# Substitutions in an antibody Fv designed against a Xanthomonas acetyltransferase

The starting design was an antibody Fv seated on loops of an acetyltransferase from Xanthomonas campestris pv. translucens. All structures and binding outcomes described here were predicted by computation, and none came from an assay.

Target sequence: MVGAGAIIGAHCDIAYNAWIGTAAVLEHGAKIGASAWIDAGVFVGAQAVIGSHATLGRRVDIAAGVRVGKRCTVDVRGCYRSDIAVGTHHLATLRTPVVIIDG

Starting design: VH: EVQLQQSGADLVKPGASVKLSCTASGFTLTILIIHWVKQRPEQGLEWIGRIISLIDLVKYDPKFQGKATITTDTSSNTAYLQLSSLTSEDTAVYYCASEIVTGNKLKFYWGQGTSVTVSS VL: DIQMTQSPASLSASVGETVTITCRASGNAFGALAWYQQKQGKSPQLLVYSASKLADGVPSRFSGSGSGTQYSLKINSLQPEDFGSYYCQHYSFRRLTFGGGTKLEIK

Predicted structure:
């Protein structure tokens, strides 16, 4: 399932039952695991790997090459530049203040 | 397929503002990401910013924060770049560009450029 | 964000020679690297994308290579029409990042 206005780069691999939200952006070579949930406005970096059953909350930004483990829940808006271990839950109430400075 | 038609050249005075346009055809603006790029005479290419028009999400290079404002008008399929408080350093050609993936090929579409000259 | 360092800044060569222009990225670009040719007064024209794929209509004497942080554009058997400026570009839906450019002068 791919939402309206989603932007998908070249050579992306989207496994079955993955949900790609409205205006989500998958950079070139991104790989989305089976039954992963990519919420609206999420940014998945080039060649990043999103594990099966992972959930990425609205406007989460996954840096290029980052691997998100299976069954993770990443609900805190921010730019994630390090791999996220299987089963990790980043809850909104633990959100680190992050100013988006990609510039 | 996709064409980006830019507005004509402008001659403006220091301190003024200018609003440049980039009209897309072949694709609706809501599925495009529009980048703006500056090139001063005999200089390289500088990225100003881009807009994801469906969700009105704009990102600027820090050097252009406060100088540039990127907007869209989906009814006219047009993106805009507004430059404020013009100085001689703003004299340049300004391009709009979009990257589009079709059948696993990547294409970059560039407008023809708009020349802005800032002089007293 | 990734910064691109392009070299050389200028290059003179004769028709028929082979030249190589390089770009170094400050971080892994994952092959999202394009090369452009720009003639004076014109918009940049895409030569290569995905590090090594030739854009439609580009002569085969142009070739791109590289991965990770190191990328190159090679022009075999230079022709008079190859005169102009060349830019590398790391591309992303987040932003574009350009190398400083190479001015190619043909003797």
């Amino acid at each position: 399932m791919v939402g309206a206005g989603a932007i998908i780069g070249a050579h992306c691999d989207i496994a079955y039952n993955a949900w790609i939200g409205t205006a989500a952006v998958l950079e070139h070579g991104a790989k989305i695991g089976a039954s992963a949930w990519i919420d609206a406005g999420v940014f998945v970096g080039a060649q990043a790997v999103i594990g099966s059953h992972a959930t990425l909350g609205r406007r989460v930004d996954i840096a290029a090459g980052v691997r998100v483990g299976k069954r993770c829940t990443v609900d805190v808006r921010g730019c994630y530049r390090s791999d996220i271990a299987v089963g990790t839950h980043h809850l909104a109430t633990l959100r680190t203040p992050v100013v988006i400075i990609d510039g | 397929e996709v064409q980006l038609q830019q507005s004509g050249a402008d001659l403006v005075k220091p301190g003024a503002s200018v609003k440049l346009s980039c009209t897309a055809s072949g694709f609706t603006l809501t599925i495009l990401i529009i980048h703006w790029v500056k090139q001063r005479p005999e200089q390289g290419l500088e990225w100003i910013g881009r807009i994801i028009s469906l969700i009105d999400l704009v990102k600027y290079d820090p050097k252009f924060q406060g100088k540039a404002t990127i907007t869209t008008d989906t009814s006219s399929n047009t993106a805009y770049l507004q430059l404020s408080s013009l100085t001689s350093e703003d004299t340049a050609v300004y391009y709009c560009a979009s990257e589009i993936v079709t059948g696993n090929k990547l294409k970059f579409y560039w407008g023809q450029g708009t020349s802005v000259t800032v002089s007293s | 964000d990734i910064q691109m360092t392009q070299s050389p800044a200028s290059l003179s060569a004769s028709v028929g020679e082979t030249v190589t222009i390089t770009c170094r990225a400050s971080g892994n670009a994952f092959g999202a690297l394009a090369w452009y040719q720009q003639k004076q007064g014109k918009s940049p024209q895409l030569l290569v994308y995905s590090a090594s794929k030739l854009a439609d209509g580009v002569p085969s004497r142009f070739s791109g290579s590289g991965s990770g942080t190191q990328y190159s554009l090679k022009i075999n058997s230079l022709q008079p029409e190859d005169f102009g400026s060349y830019y590398c570009q790391h591309y992303s839906f987040r932003r574009l990042t350009f190398g400083g450019g190479t001015k190619l002068e043909i003797k």

Binder residues carry the prefix H: (heavy) or L: (light), and target residues carry none. Numbering is sequential along each chain.

In CDR-L3, L:Phe93 lay across Ile7, Gly9, Val25 and Glu27, while L:Arg94 formed salt bridges with Glu27 and Asp61. CDR-L1 covered Gln47, Ala64 and Gly65. The heavy-chain loops met Gly5, Ile7, Ala23 and the stretch from Gly9 to His11. This design served as the first lead.

## Mutant 1

H:Ile52Arg + L:Phe93Trp replaced an isoleucine that grazed Ile7, Val25 and Phe43, and the phenylalanine spanning Ile7, Gly9, Val25 and Glu27. The mutant was expected to bind less avidly than the current lead. It could not be placed reliably on the target. Either larger side chain may have crowded this mostly nonpolar patch.

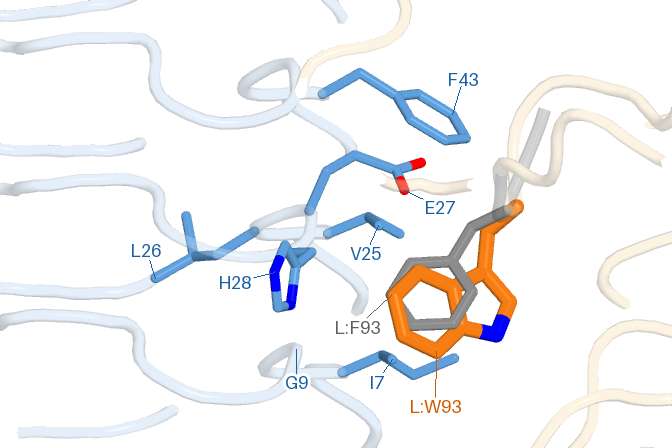
L:Phe93Trp near Ile7, Val25 and Glu27, with the old side chain gray, the new one orange and target residues blue. Here and below, any dashes link polar atoms that lie close in one sampled model; only those that persist from model to model count as bonds in the text.

## Mutant 2

L:Tyr91Val + L:Phe93Met removed the rings lying against His28 and the Ile7/Val25 patch, respectively. The prediction was that binding went down. No dependable pose emerged, although the loss of broad, rigid aromatic surfaces was a plausible cause.

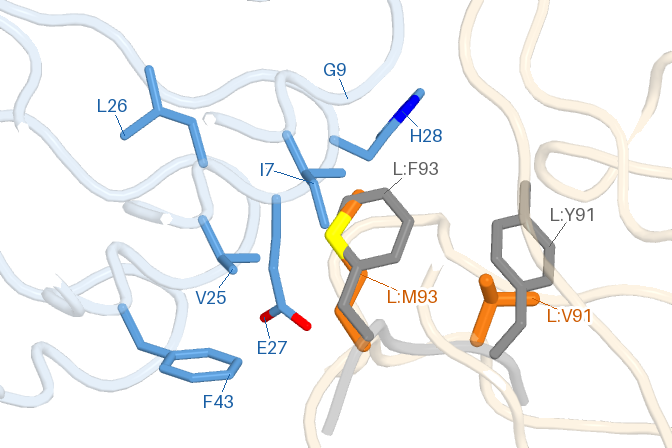
L:Tyr91Val + L:Phe93Met with Ile7, Val25, Glu27 and His28.

## Mutant 3

L:Phe30Tyr + L:Tyr91Ser + L:Ser92Asn + L:Arg94His altered the rings against Gln47 and His28, a serine skimming Glu27, and the arginine paired with Glu27 and Asp61. The computed effect on binding was unfavorable. The new contacts were uncertain. Histidine, shorter and mostly neutral, probably could not sustain the salt bridges, but its effect was not isolated.

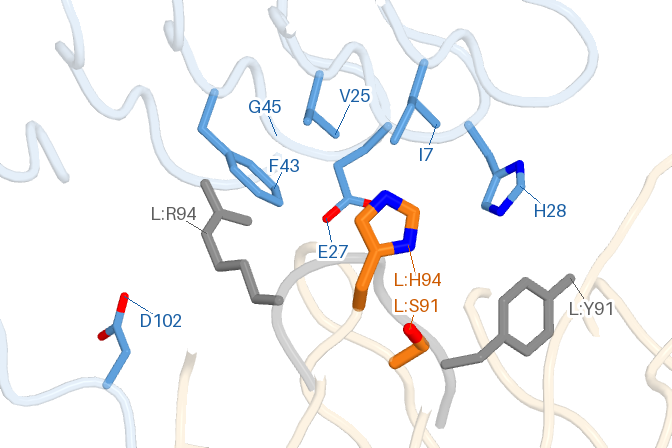
L:Tyr91Ser + L:Arg94His, overlaid on the earlier design's pose, with Glu27, His28 and Phe43.

## Mutant 4

H:Arg50Ile + H:Leu54Tyr + H:Glu99Lys + L:Lys53Arg changed a leucine resting on Gly5 and Ala23, along with charged residues just within reach of Phe43, His28 and His11, respectively. The mutant was predicted to lose affinity. With scattered substitutions and no trustworthy pose, the contacts offered no explanation.

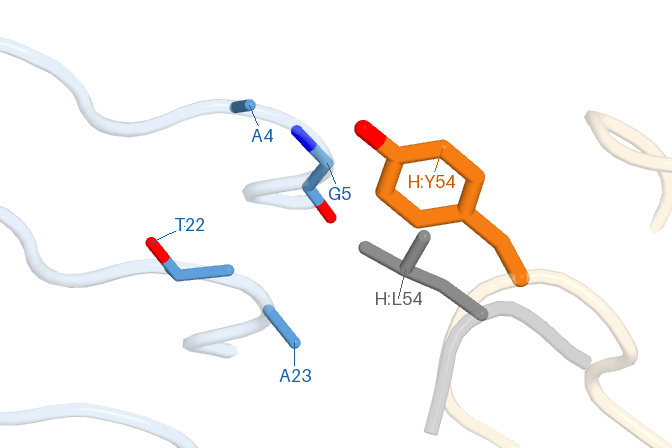
H:Leu54Tyr with Ala4, Gly5, Thr22 and Ala23.

## Mutant 5

H:Ile33Gln + H:Lys59Phe replaced an isoleucine touching Ile7 and a lysine salt-bridged to Asp102. In the computational screen, the pair was predicted to weaken binding. Its placement was unresolved, but phenylalanine cannot form a salt bridge, and polar glutamine may have suited Ile7 poorly.

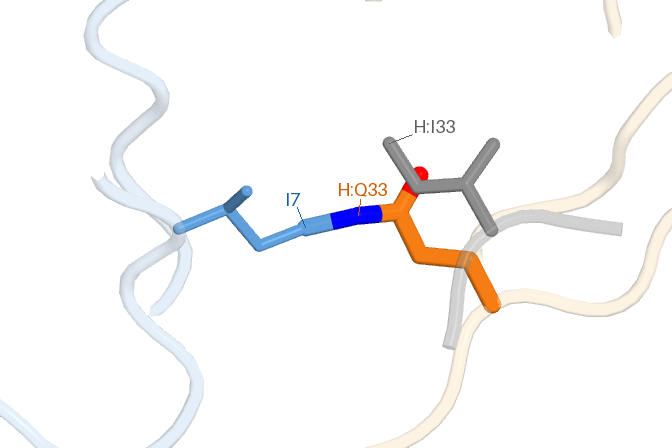
H:Ile33Gln with Ile7.

## Mutant 6

L:Phe30Tyr + L:Gly31Asn changed the ring covering Gln47, Ala64 and Gly65, and a glycine without a persistent target contact. The mutant was expected to bind more avidly than the current lead, and both substitutions were carried forward.

L:Tyr30 kept that packing, reached Ala46 and hydrogen-bonded through its backbone to Gln47, while L:Asn31 found no steady partner. Because the bond came from the backbone, either substitution may have helped by adjusting the loop.

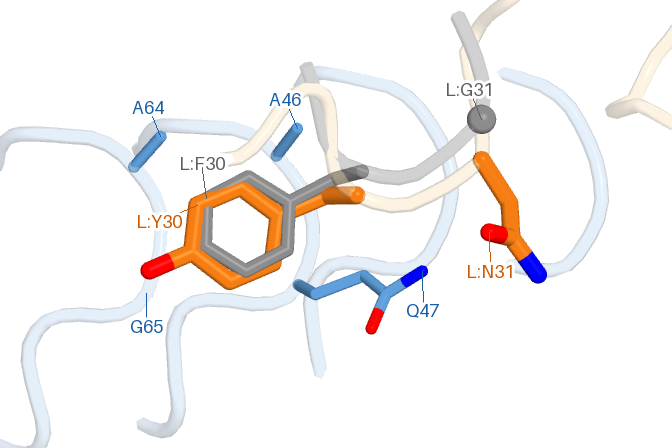
L:Phe30Tyr + L:Gly31Asn with Ala46, Gln47, Ala64 and Gly65.

## Mutant 7

H:Ile52Gln + H:Leu106Ile replaced an isoleucine now resting against Ile7 and a leucine that only brushed His28. The computed effect on binding was favorable, and this mutant became the current lead.

H:Gln52 hydrogen-bonded to the Ala23 backbone, and H:Ile106 settled against Ala10 and His28. An amide suited to exposed backbone and a better-fitting branched side chain apparently outweighed the accompanying loss of the salt bridge between L:Arg94 and Glu27.

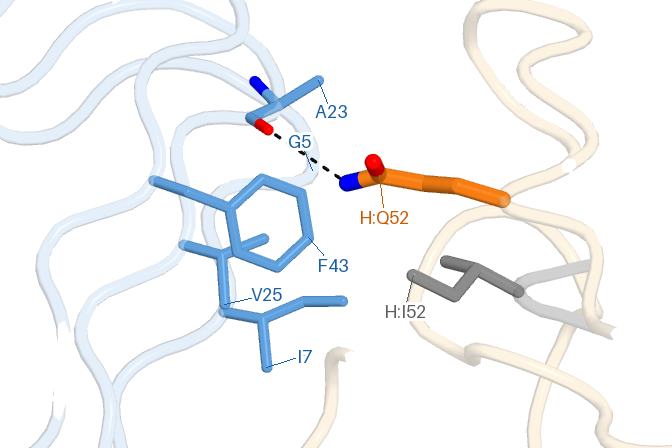
H:Ile52Gln with Ile7, Ala23, Val25 and Phe43.

## Mutant 8

H:Ile31Asn + H:Leu54Met + L:Lys53Asn + L:Tyr91His involved both chains. H:Leu54 had rested on Gly5 and L:Tyr91 on His28, while H:Ile31 grazed Ile7 and L:Lys53 grazed His11. The mutant was predicted to gain affinity, and all its substitutions were retained.

H:Met54 spread over Ala4, Gly5, Thr22 and Ala23. H:Asn31 and L:His91 made only marginal contact, and L:Asn53 made none that lasted. Flexible methionine may have followed this surface of small residues more closely, although it was never tested alone.

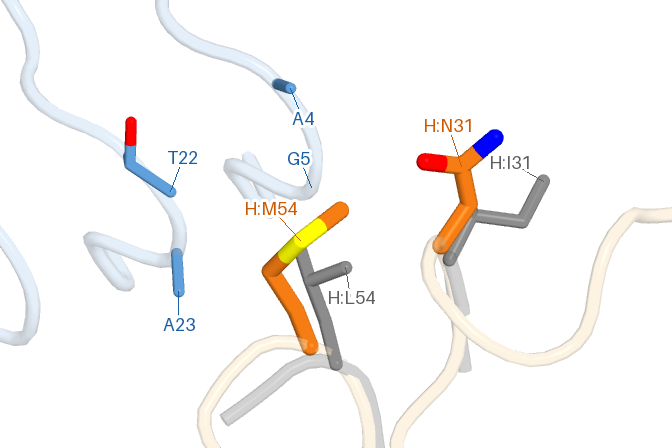
H:Ile31Asn + H:Leu54Met with Ala4, Gly5, Thr22 and Ala23.

## Mutant 9

H:Val101Ile + L:Arg94Gln changed the valine on Gly9 and Ala10, and the arginine that lay against Phe43 and paired with Asp61. Predicted binding fell relative to the current lead. Both new residues preserved the packing, but the salt bridge disappeared, making the lost positive charge the likeliest cause.

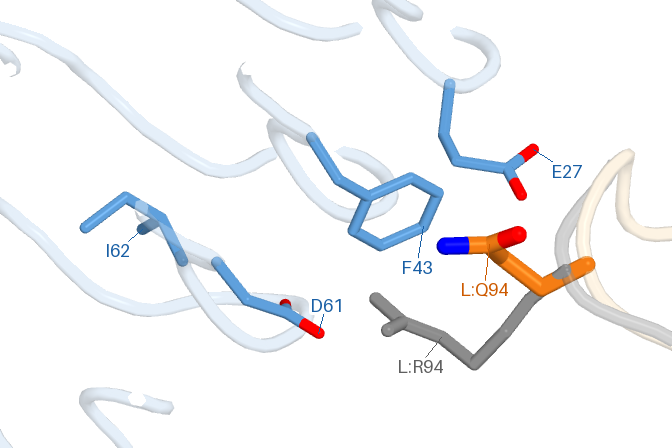
L:Arg94Gln with Glu27, Phe43, Asp61 and Ile62.

## Mutant 10

H:Ile33Thr + H:Ile55Val + H:Val101Ile + L:Tyr30Gly altered the residues covering Ile7, Ala23, Gly9/Ala10 and Gln47/Ala64/Gly65, respectively. The screen predicted much weaker binding. No reliable pose was obtained. Shrinking several packing side chains at once probably removed too much contact surface.

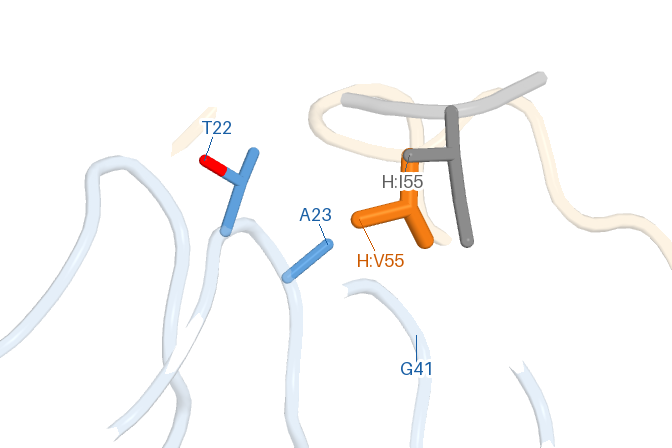
H:Ile55Val, overlaid on the earlier design's pose, with Thr22, Ala23 and Gly41.

## Mutant 11

H:Ile106Trp + L:Arg94Ile replaced the isoleucine against Ala10 and the arginine engaging Phe43 and Asp61. The mutant was expected to bind far less avidly than the current lead. Its position on the target was uncertain. L:Ile94 had no charge to offer Asp61, and tryptophan may have been too bulky beside Ala10.

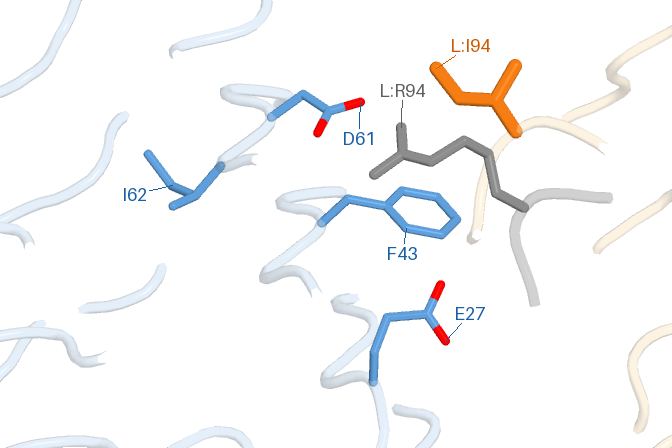
L:Arg94Ile, overlaid on the earlier design's pose, with Glu27, Phe43 and Asp61.

## Mutant 12

H:Met54Tyr + H:Asn104Arg changed the methionine spanning Ala4, Gly5, Thr22 and Ala23, and an asparagine hydrogen-bonded to both the backbone and side chain of His11. The prediction was that binding declined.

H:Tyr54 lost Ala23, and H:Arg104 still engaged the His11 side chain but gave up the backbone bond. The rigid ring and the longer arginine may each have fitted less closely.

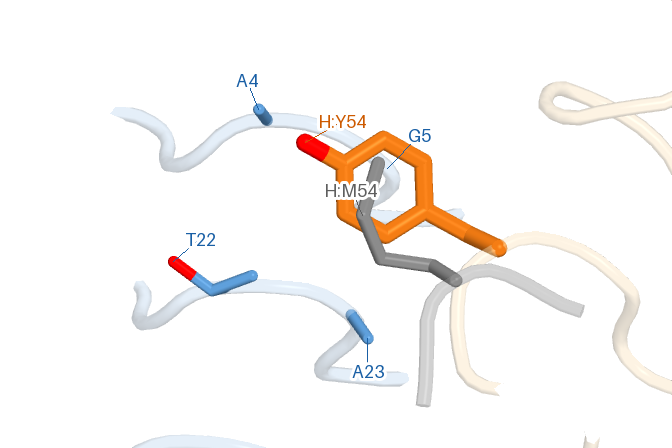
H:Met54Tyr with Ala4, Gly5, Thr22 and Ala23.

## Mutant 13

H:Ile33Val + L:Phe93Thr shortened side chains that both touched Ile7, the phenylalanine also covering Gly9, Val25 and Glu27. The computed effect on binding was strongly unfavorable. The complex could not be modelled with confidence, but the smaller residues presumably left this hydrophobic patch poorly covered.

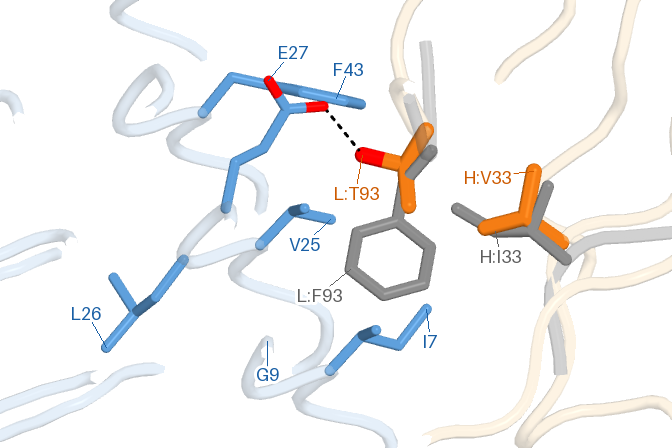
H:Ile33Val + L:Phe93Thr with Ile7, Gly9, Val25 and Glu27.

## Mutant 14

H:Leu57Gln + L:Phe93Tyr replaced a leucine leaning on Arg59 and added a hydroxyl to the ring over Ile7 and Val25. The mutant was predicted to keep roughly the affinity of the current lead and was not carried forward.

L:Tyr93 preserved the phenylalanine's contacts and added Phe43, whereas H:Gln57 had no stable partner. Both substitutions may have been neutral, or a gain may have offset a loss.

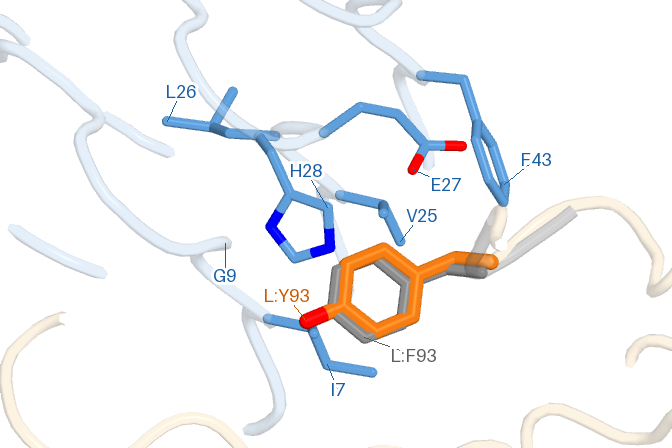
L:Phe93Tyr with Ile7, Val25, Glu27 and Phe43.

## Mutant 15

H:Leu57Arg + L:Leu96Trp replaced the leucine against Arg59 and another that had no consistent target contact. The screen predicted stronger binding, and both substitutions were kept.

H:Arg57 hydrogen-bonded to the backbones of Ala23 and Gly41 and lay against Gly41 and Phe43, while L:Arg94 gained a bond from its own backbone to Glu27. The reach and hydrogen-bond donors of H:Arg57 probably suited the target's carbonyls. L:Trp96 did not steadily touch the target but may have helped by shaping CDR-L3.

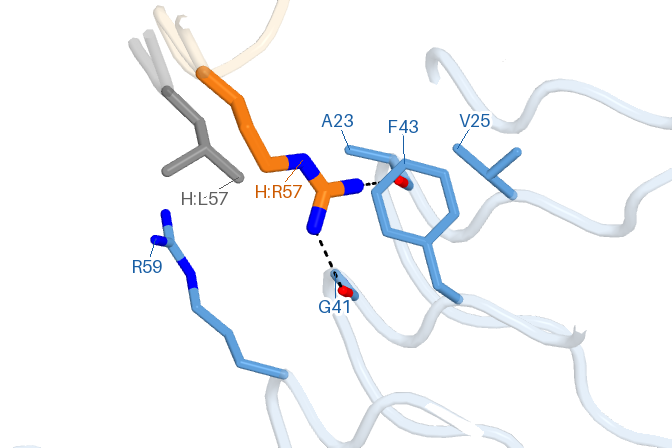
H:Leu57Arg with Ala23, Gly41, Phe43 and Arg59.

## Final design and preferences of the target

Mutant 15 was the best design overall and was predicted to bind far better than the start, although its modelled interface carried only moderate confidence. It combined H:Ile31Asn + H:Ile52Gln + H:Leu54Met + H:Leu57Arg + H:Leu106Ile with L:Phe30Tyr + L:Gly31Asn + L:Lys53Asn + L:Tyr91His + L:Leu96Trp.

Final design: VH: EVQLQQSGADLVKPGASVKLSCTASGFTLTNLIIHWVKQRPEQGLEWIGRIQSMIDRVKYDPKFQGKATITTDTSSNTAYLQLSSLTSEDTAVYYCASEIVTGNKIKFYWGQGTSVTVSS VL: DIQMTQSPASLSASVGETVTITCRASGNAYNALAWYQQKQGKSPQLLVYSASNLADGVPSRFSGSGSGTQYSLKINSLQPEDFGSYYCQHHSFRRWTFGGGTKLEIK

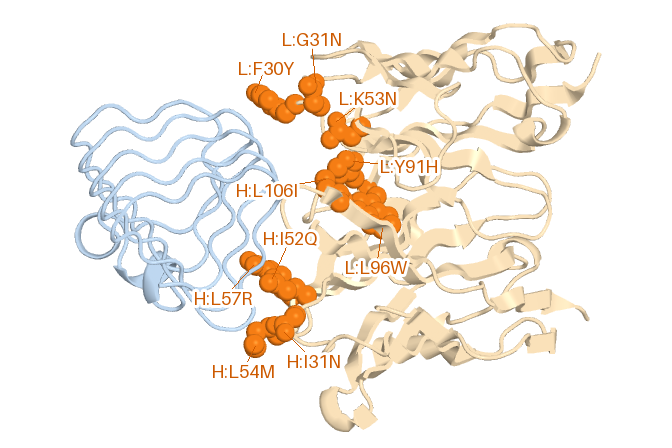
The whole final complex, with the target pale blue, the binder pale orange and side chains that differ from the start as orange spheres.

Because substitutions always came in groups, preferences at single positions remained inferences. The predictions favored an interface centered on CDR-L3, with L:Phe93, or a tyrosine there, covering Ile7 and Val25, and L:Arg94 supplying a long, positive side chain. In the final model, that arginine again paired with both Glu27 and Asp61.

Around this center, they favored an aromatic ring at L:Tyr30, flexible nonpolar packing at H:Met54, and branched hydrophobic side chains at H:Ile33, H:Ile55, H:Val101 and H:Ile106. Polar residues suited positions within reach of the target's backbone, as with H:Gln52, H:Arg57 and H:Asn104.

The predictions argued against removing the charge of L:Arg94, replacing L:Phe93 with tryptophan or a nonaromatic residue, and making H:Ile33 smaller or polar. They also disfavored mutants that shrank several packing residues together, or that put tyrosine in place of H:Met54, tryptophan in place of H:Ile106, or arginine in place of H:Gln52 or H:Asn104.